# Nanobody substitutions against CheD

The target is the probable chemoreceptor glutamine deamidase CheD from a Leptospiraceae bacterium.

Target sequence: MNLPENILDVFLQPGDFYWGDSETRIRTLLGSCVSFCLWHPYLKIGGMCHYMLPSRGVRRNLENRLDGRYADEAMEMFLIEIERANTKPQEYKVKLFGGASMFSDMNLRINKQSENTDFIRLQDMGTRNIEKARQLVETFRLNVTSENLGGTRHRRLHFDLWSGNVWLKRQETNE

Starting nanobody, numbered sequentially along the chain: EVQLVESGGGVVQPGGSLRLSCVASRIINGPSWMAWYRQTPGNQRDWLATIDFLDSTRYADSVKGRFTVSRDNAKNTVYLQMNSLRPEDTALYYCRDKISGYWGQGTLVTVSS

The two are predicted to dock like this:
């Protein structure tokens, strides 16, 4: 229950990825972006991502660095760290946050332009990011222990690696 | 449950090549995160190569440049192409599904003159 004596406090910008230990706090602010928070309850290691898009949409040059702006590439960064720690994905408690629907001109234009069929084919970015998160959870058999996804409000997160707790304050977004 | 069957092992001269195959069955979404290991008597299994969800690959220093891991999702198969083989590469070779943690039975590679 006690705070570590020396806390490393890290703020993630969109696209950032961080992997830390029991003396780490990771913070971020989410709108339509999604964060995976992974925590190993015995080793007290884990990390957070802040991805903006489901995938790059074009073939990645395999010699290029992974880019945490994309959900699939952020997951691969997690897998690399999990492998380096000689652990399995199922050993981590996983929490998901974000994916707010920033309801704006896009949804209004879709409704005006798409009476029925085209509306189904167009989704806001928050929804697309949530759908990708669920696909990744299924593919890698992640042990999701809590979720706070969707809605229309921004979220401020503090992730404490010494406890595995994620502290959440949602911020109301008008319209 | 996942089943993995390795094949392609055998006896080869130093400098030769072999391609190992690992056929996966009953695997959800195909062989998305797979690795190759080898084991000599009395030792732990040594990691050799990993192929990730997005086809990124990683190699142990001892085999980098000589071994190549690849995947054919249509056949649910992962390959290990082994070139420039050396006597110290003699081992039992295993594939592993990193998602489930299951191992194959292994295939023996012997490199001798």

All structures and changes in binding described here come from computation, not from measurement.

## 1. I28S

What happens when Ile28, in the nanobody's CDR1, becomes a small, polar serine?

I28S is predicted to improve binding, and this mutant becomes the baseline, the design on which further substitutions are made and judged. Neither side chain keeps a stable contact with the target, so the contacts do not explain the gain.

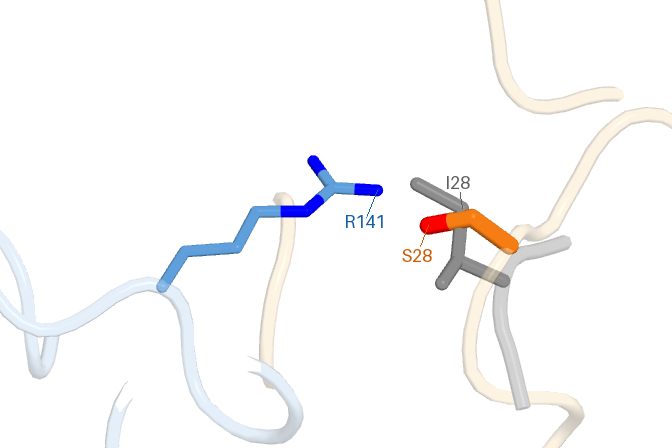
I28S is shown near target Arg141, with the old side chain in gray, the new one in orange and the target in blue. Throughout, dashed lines are the polar contacts of just the one model drawn; the text goes by what most predictions agree on, which may be fewer bonds.

## 2. I99T

How does threonine compare with isoleucine at position 99 in CDR3?

Predicted binding is much weaker with I99T, so the baseline keeps Ile99. Isoleucine rests against target Phe140 and Arg141, while its backbone hydrogen-bonds to target Gln90. Threonine retains that bond and the Phe140 contact but loses Arg141, suggesting that the longer nonpolar side chain supplies useful packing.

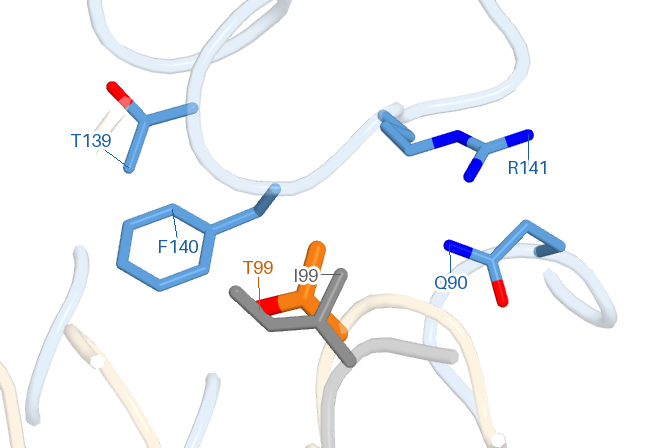
I99T is shown with target Gln90, Thr139, Phe140 and Arg141.

## 3. N29R

What is the effect of putting arginine in place of CDR1's Asn29?

The N29R mutant ranks far worse and is dropped. Asn29 lies against target Thr139 and hydrogen-bonds to its backbone. With arginine, the complex cannot be modelled reliably, so its contacts are unknown. A short amide may fit this spot in a way that a long, charged side chain cannot.

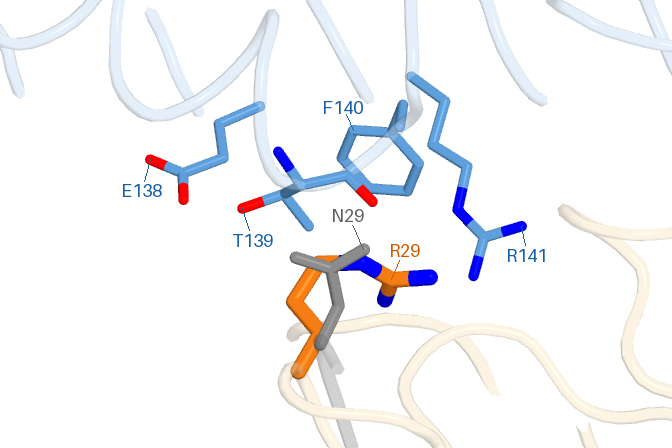
N29R is laid onto the baseline's pose beside target Glu138, Thr139, Phe140 and Arg141.

## 4. S56E

How does the design respond to glutamate in place of Ser56 in CDR2?

Predicted affinity falls sharply with S56E, and serine stays. Ser56 hydrogen-bonds to both Arg60 and Glu76 of the target, whereas the mutant has no dependable placement. Glutamate lacks serine's hydrogen-bond donor and would probably bring a repelling charge close to Glu76.

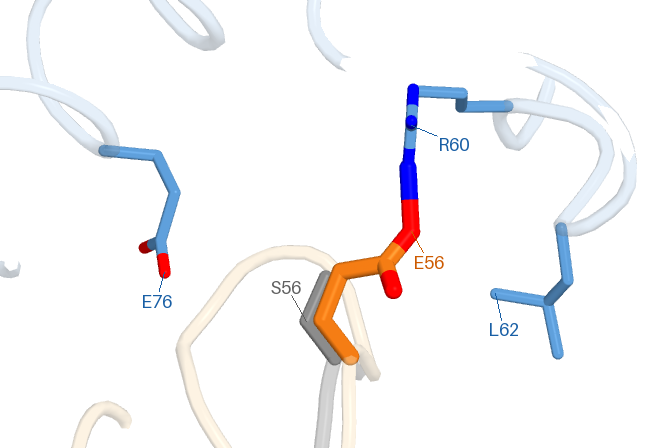
S56E appears with target Arg60, Leu62 and Glu76.

## 5. S56R

What does a positively charged arginine do at the same position?

S56R is predicted to impair binding and is not kept. Arginine settles against target Leu66, giving up serine's bonds to target Arg60 and Glu76. Elsewhere, nanobody Trp33 gains contact with target Glu83, while nanobody Thr50 loses its hydrogen bond to that residue. Since long side chains of either charge do worse, position 56 seems to suit a small hydroxyl group.

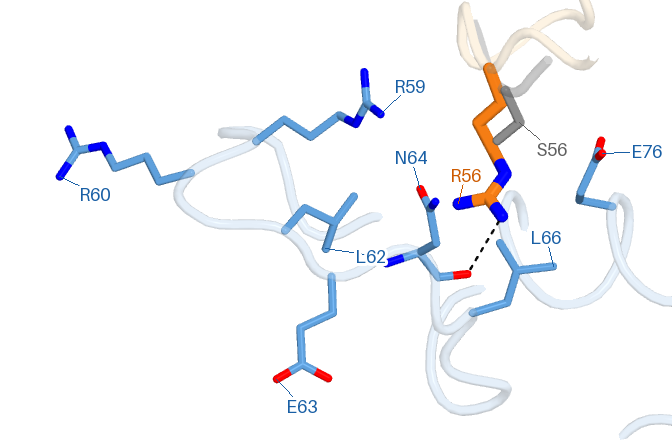
S56R is drawn among target residues including Arg60, Leu62, Leu66 and Glu76.

## 6. W33N

What follows when CDR1's Trp33 is exchanged for asparagine?

W33N ranks far worse, leaving the baseline unchanged. The tryptophan ring covers target Leu79 and Pro89, a nonpolar patch. The mutant docks differently, with Asn33 hydrogen-bonding to target Asp21. The large ring probably helps hold the nanobody in its original orientation.

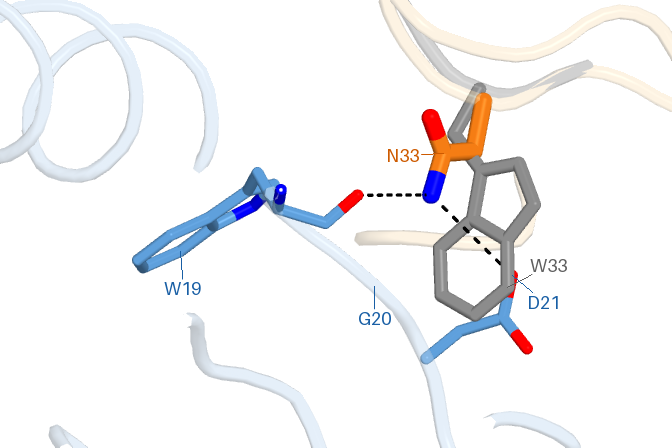
W33N is shown by target Trp19, Gly20 and Asp21, with the old binder laid onto the new pose.

## 7. L54M

How does methionine, another nonpolar residue, fare in place of CDR2's Leu54?

L54M is predicted to diminish binding greatly, so it is discarded. Leu54 sits against Asp72, Glu73 and Glu76 on a target helix, while the mutant yields no trustworthy complex. Nonpolar character alone seems insufficient, and leucine's compact, branched shape may be what matters.

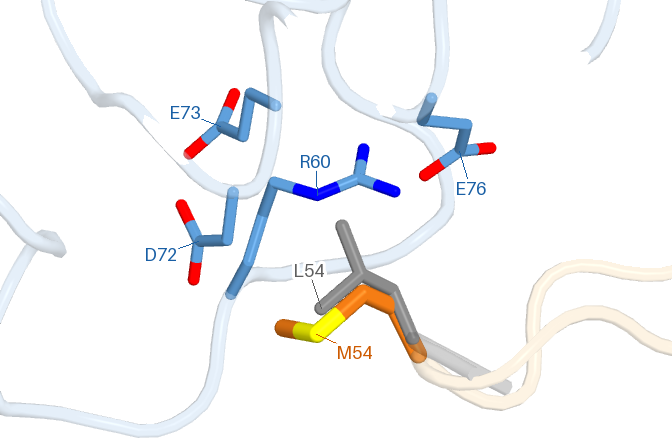
L54M is overlaid on the baseline's pose with target Arg60, Asp72, Glu73 and Glu76.

## 8. L54K

What if the nanobody's Leu54 becomes lysine?

With L54K, predicted binding is far weaker, and leucine remains. A positive charge might seem a natural partner for target Asp72, Glu73 and Glu76, yet the mutant cannot be placed with confidence. Lysine, like methionine, is flexible and unbranched, which supports the idea that shape counts for more here than opposite charge.

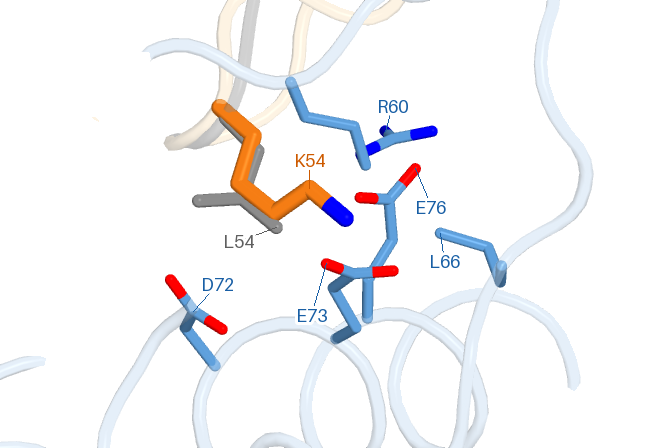
L54K is laid onto the baseline's pose near target Arg60, Leu66, Asp72, Glu73 and Glu76.

## 9. R58E

What comes of reversing the charge at Arg58 in CDR2?

R58E is predicted to impair binding severely and is set aside. Arg58 forms a salt bridge with target Glu83 and leans on target Ile80. No reliable binding mode emerges with glutamate, plausibly because attraction to Glu83 turns into repulsion.

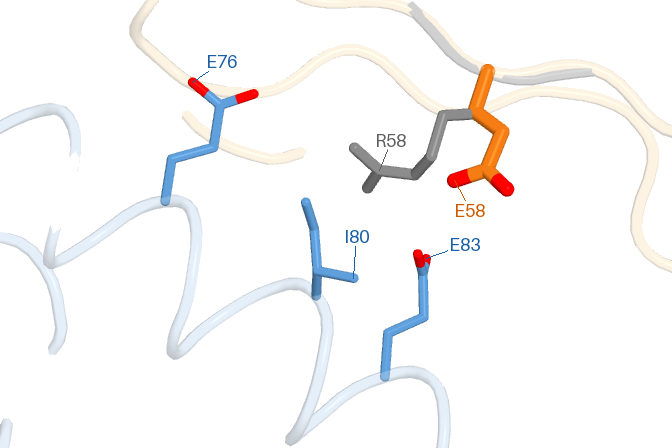
R58E is superimposed on the baseline's pose with target Glu76, Ile80 and Glu83.

## 10. R58I

How does a nonpolar isoleucine perform at nanobody position 58?

Predicted affinity falls steeply with R58I, so the baseline stands. Isoleucine makes no lasting contact with the target, losing both the Glu83 salt bridge and the packing against Ile80. Avoiding a negative charge is apparently not enough, and the shorter side chain may simply fail to reach.

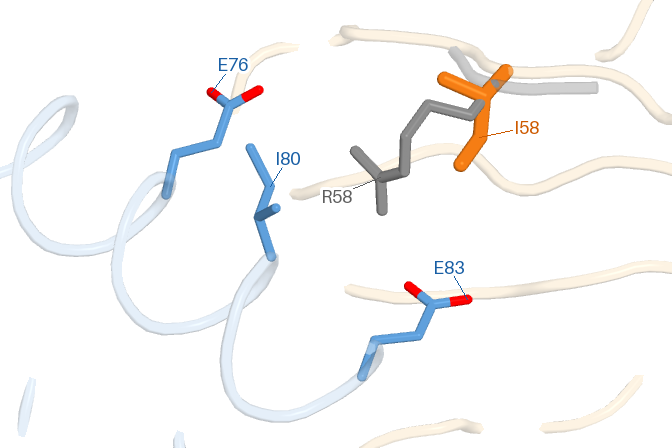
R58I is shown opposite target Glu76, Ile80 and Glu83.

## 11. R58H

Where does a mutant with histidine in place of Arg58 rank?

R58H ranks far worse, and arginine is retained. Histidine holds neither of arginine's contacts with target Ile80 and Glu83, and the hydrogen bond from nanobody Thr50 to Glu83 also disappears. Being shorter and mostly uncharged at neutral pH, histidine is probably a poor partner for that carboxylate.

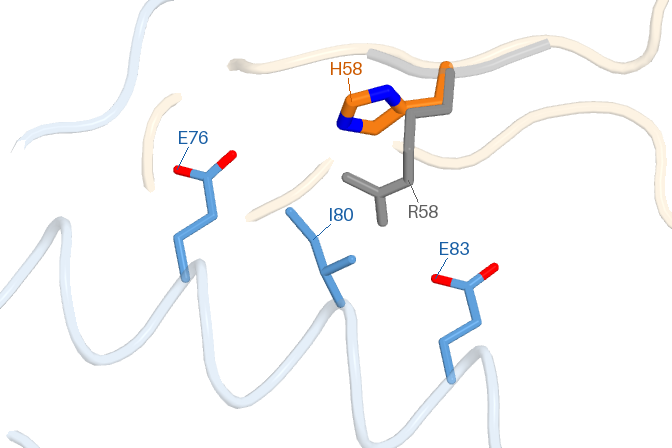
R58H appears alongside target Glu76, Ile80 and Glu83.

## 12. D52G

What happens when glycine replaces Asp52, removing a side chain from CDR2?

D52G is predicted to boost binding greatly and joins I28S in the baseline. Asp52 presses against target Glu76, putting two negative charges together, whereas glycine only grazes it. The backbones of nanobody Phe53, Leu54 and Ser56 gain hydrogen bonds to Glu76 relative to the previous baseline.

Two bonds are lost, from nanobody Ser56 to target Arg60 and from the backbone of nanobody Ile99 to target Gln90. Relief from repulsion likely outweighs these losses by letting the loop's backbone engage Glu76.

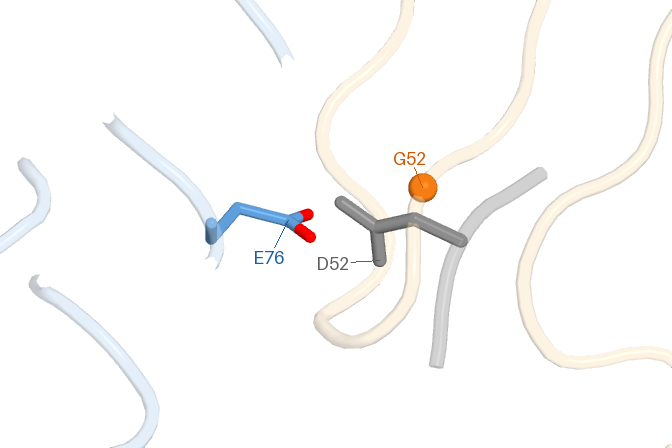
D52G is shown next to target Glu76.

## 13. R58N

With Gly52 in the nanobody, what does asparagine do in place of Arg58?

Predicted binding is weaker with R58N, which is not carried forward. In this baseline, arginine lies along target Ile80, Glu83 and Arg84 and forms a salt bridge with Glu83. Asparagine merely brushes Glu83. Arginine's reach and charge therefore seem worth the cost of sitting near the positive Arg84.

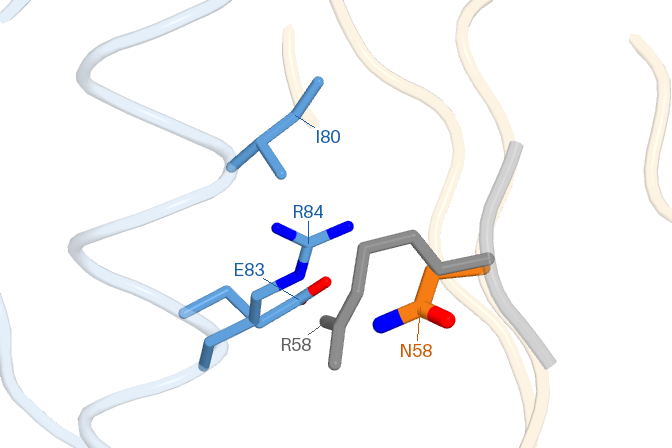
R58N is drawn with target Ile80, Glu83 and Arg84.

## 14. T50H

How does swapping CDR2's Thr50 for histidine affect the design?

The T50H mutant ranks far worse, so threonine stays. Thr50 both touches and hydrogen-bonds to target Glu83, but histidine keeps only the touch. The backbone bond from nanobody Leu54 to target Glu76 is lost too, suggesting that the bulkier ring disturbs how the loop sits.

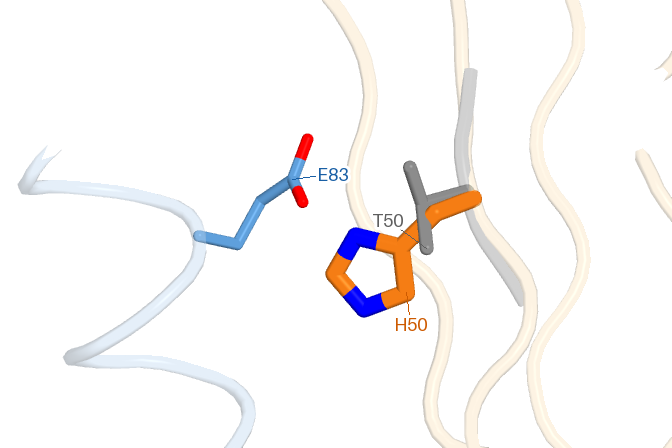
T50H is shown beside target Glu83.

## 15. F53H

What results from replacing Phe53 in CDR2 with the more polar ring of histidine?

F53H is predicted to diminish binding and is left out. Phe53 contacts target Asp72, Glu76, Leu79 and Phe140. Histidine keeps the backbone bond to Glu76 and adds hydrogen bonds to Glu76 and the Asp72 backbone, but loses Leu79. The new bonds may not repay the lost nonpolar packing and the cost of taking a polar ring out of water.

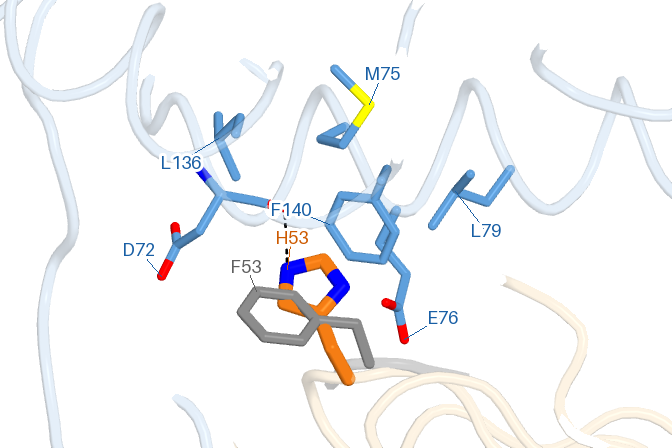
F53H is shown among target Asp72, Met75, Glu76, Leu79, Leu136 and Phe140.

## 16. W33Y

How does tyrosine compare with tryptophan at nanobody position 33?

Predicted affinity falls a long way with W33Y, and the baseline keeps Trp33. Tyrosine still meets target Leu79 and adds a hydrogen bond to its backbone, but no longer covers target Pro89. Together with W33N, this suggests that the site needs a ring broad enough to span both residues.

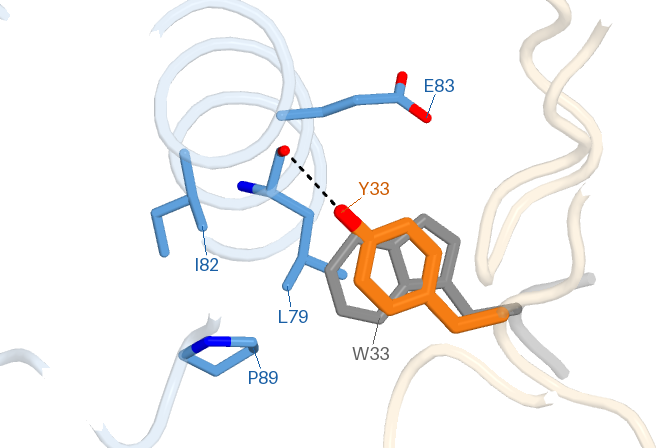
W33Y appears with target Leu79, Ile82, Glu83 and Pro89.

## 17. G52F

What is the effect of a large phenylalanine in place of the nanobody's Gly52?

Predicted affinity rises with G52F, making this mutant the baseline. Where glycine scarcely reaches target Glu76, phenylalanine nestles against target Glu76, Leu79, Ile80 and Glu83. The backbone of nanobody Leu54 also gains a hydrogen bond to target Arg60. The ring appears to fill available space, implying that the original aspartate's drawback is its charge and not its size.

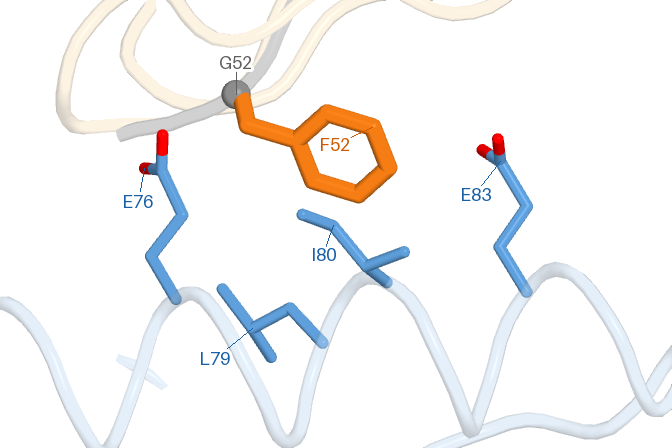
G52F is shown with target Glu76, Leu79, Ile80 and Glu83.

## What the predictions favor

The best design overall carries I28S and D52F, the latter reached by way of glycine, and ranks far better than the starting nanobody.

Final sequence: EVQLVESGGGVVQPGGSLRLSCVASRISNGPSWMAWYRQTPGNQRDWLATIFFLDSTRYADSVKGRFTVSRDNAKNTVYLQMNSLRPEDTALYYCRDKISGYWGQGTLVTVSS

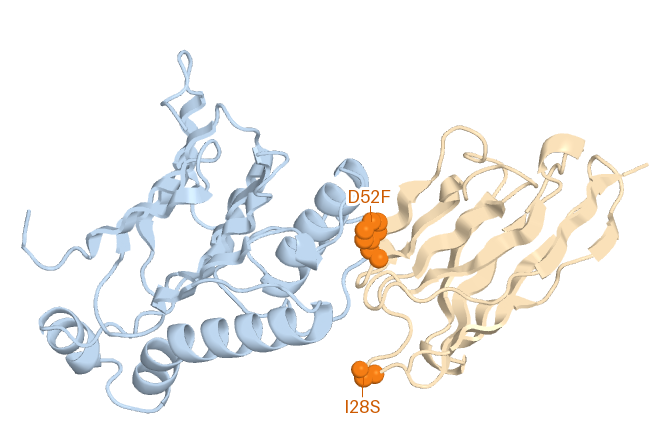
The whole final complex is shown with the target in pale blue, the binder in pale orange and the side chains that differ from the start as orange spheres.

The predictions favor a binder whose CDR2 fits closely against the acidic, helical surface around target Glu76 and Glu83. Glu76 takes hydrogen bonds from the loop's backbone and from the small hydroxyl side chain of nanobody Ser56. Glu83 takes a hydrogen bond from nanobody Thr50 and salt bridges from nanobody Arg58 and Lys98, although Lys98 is untested by substitution. Nanobody position 52 does better uncharged, with phenylalanine the best of the residues tried.

Around these polar contacts, the favored nanobody side chains are nonpolar and closely fitted. The broad Trp33 spans target Leu79 and Pro89, the aromatic Phe53 meets target Asp72 and Phe140, the branched Leu54 lies along the helix, and Ile99 reaches target Phe140 and Arg141. In CDR1, the short Asn29 is preferred to arginine, and Ser28 is preferred to isoleucine for reasons the contacts do not reveal.

The predictions disfavor acidic residues at nanobody positions 52, 56 and 58, shorter replacements for Arg58, a bulky histidine at 50, and smaller, more polar residues at 33, 53 and 99. They also warn against adding positive charge simply because the site is acidic: at positions 29, 54 and 56, the original neutral side chain ranks better each time.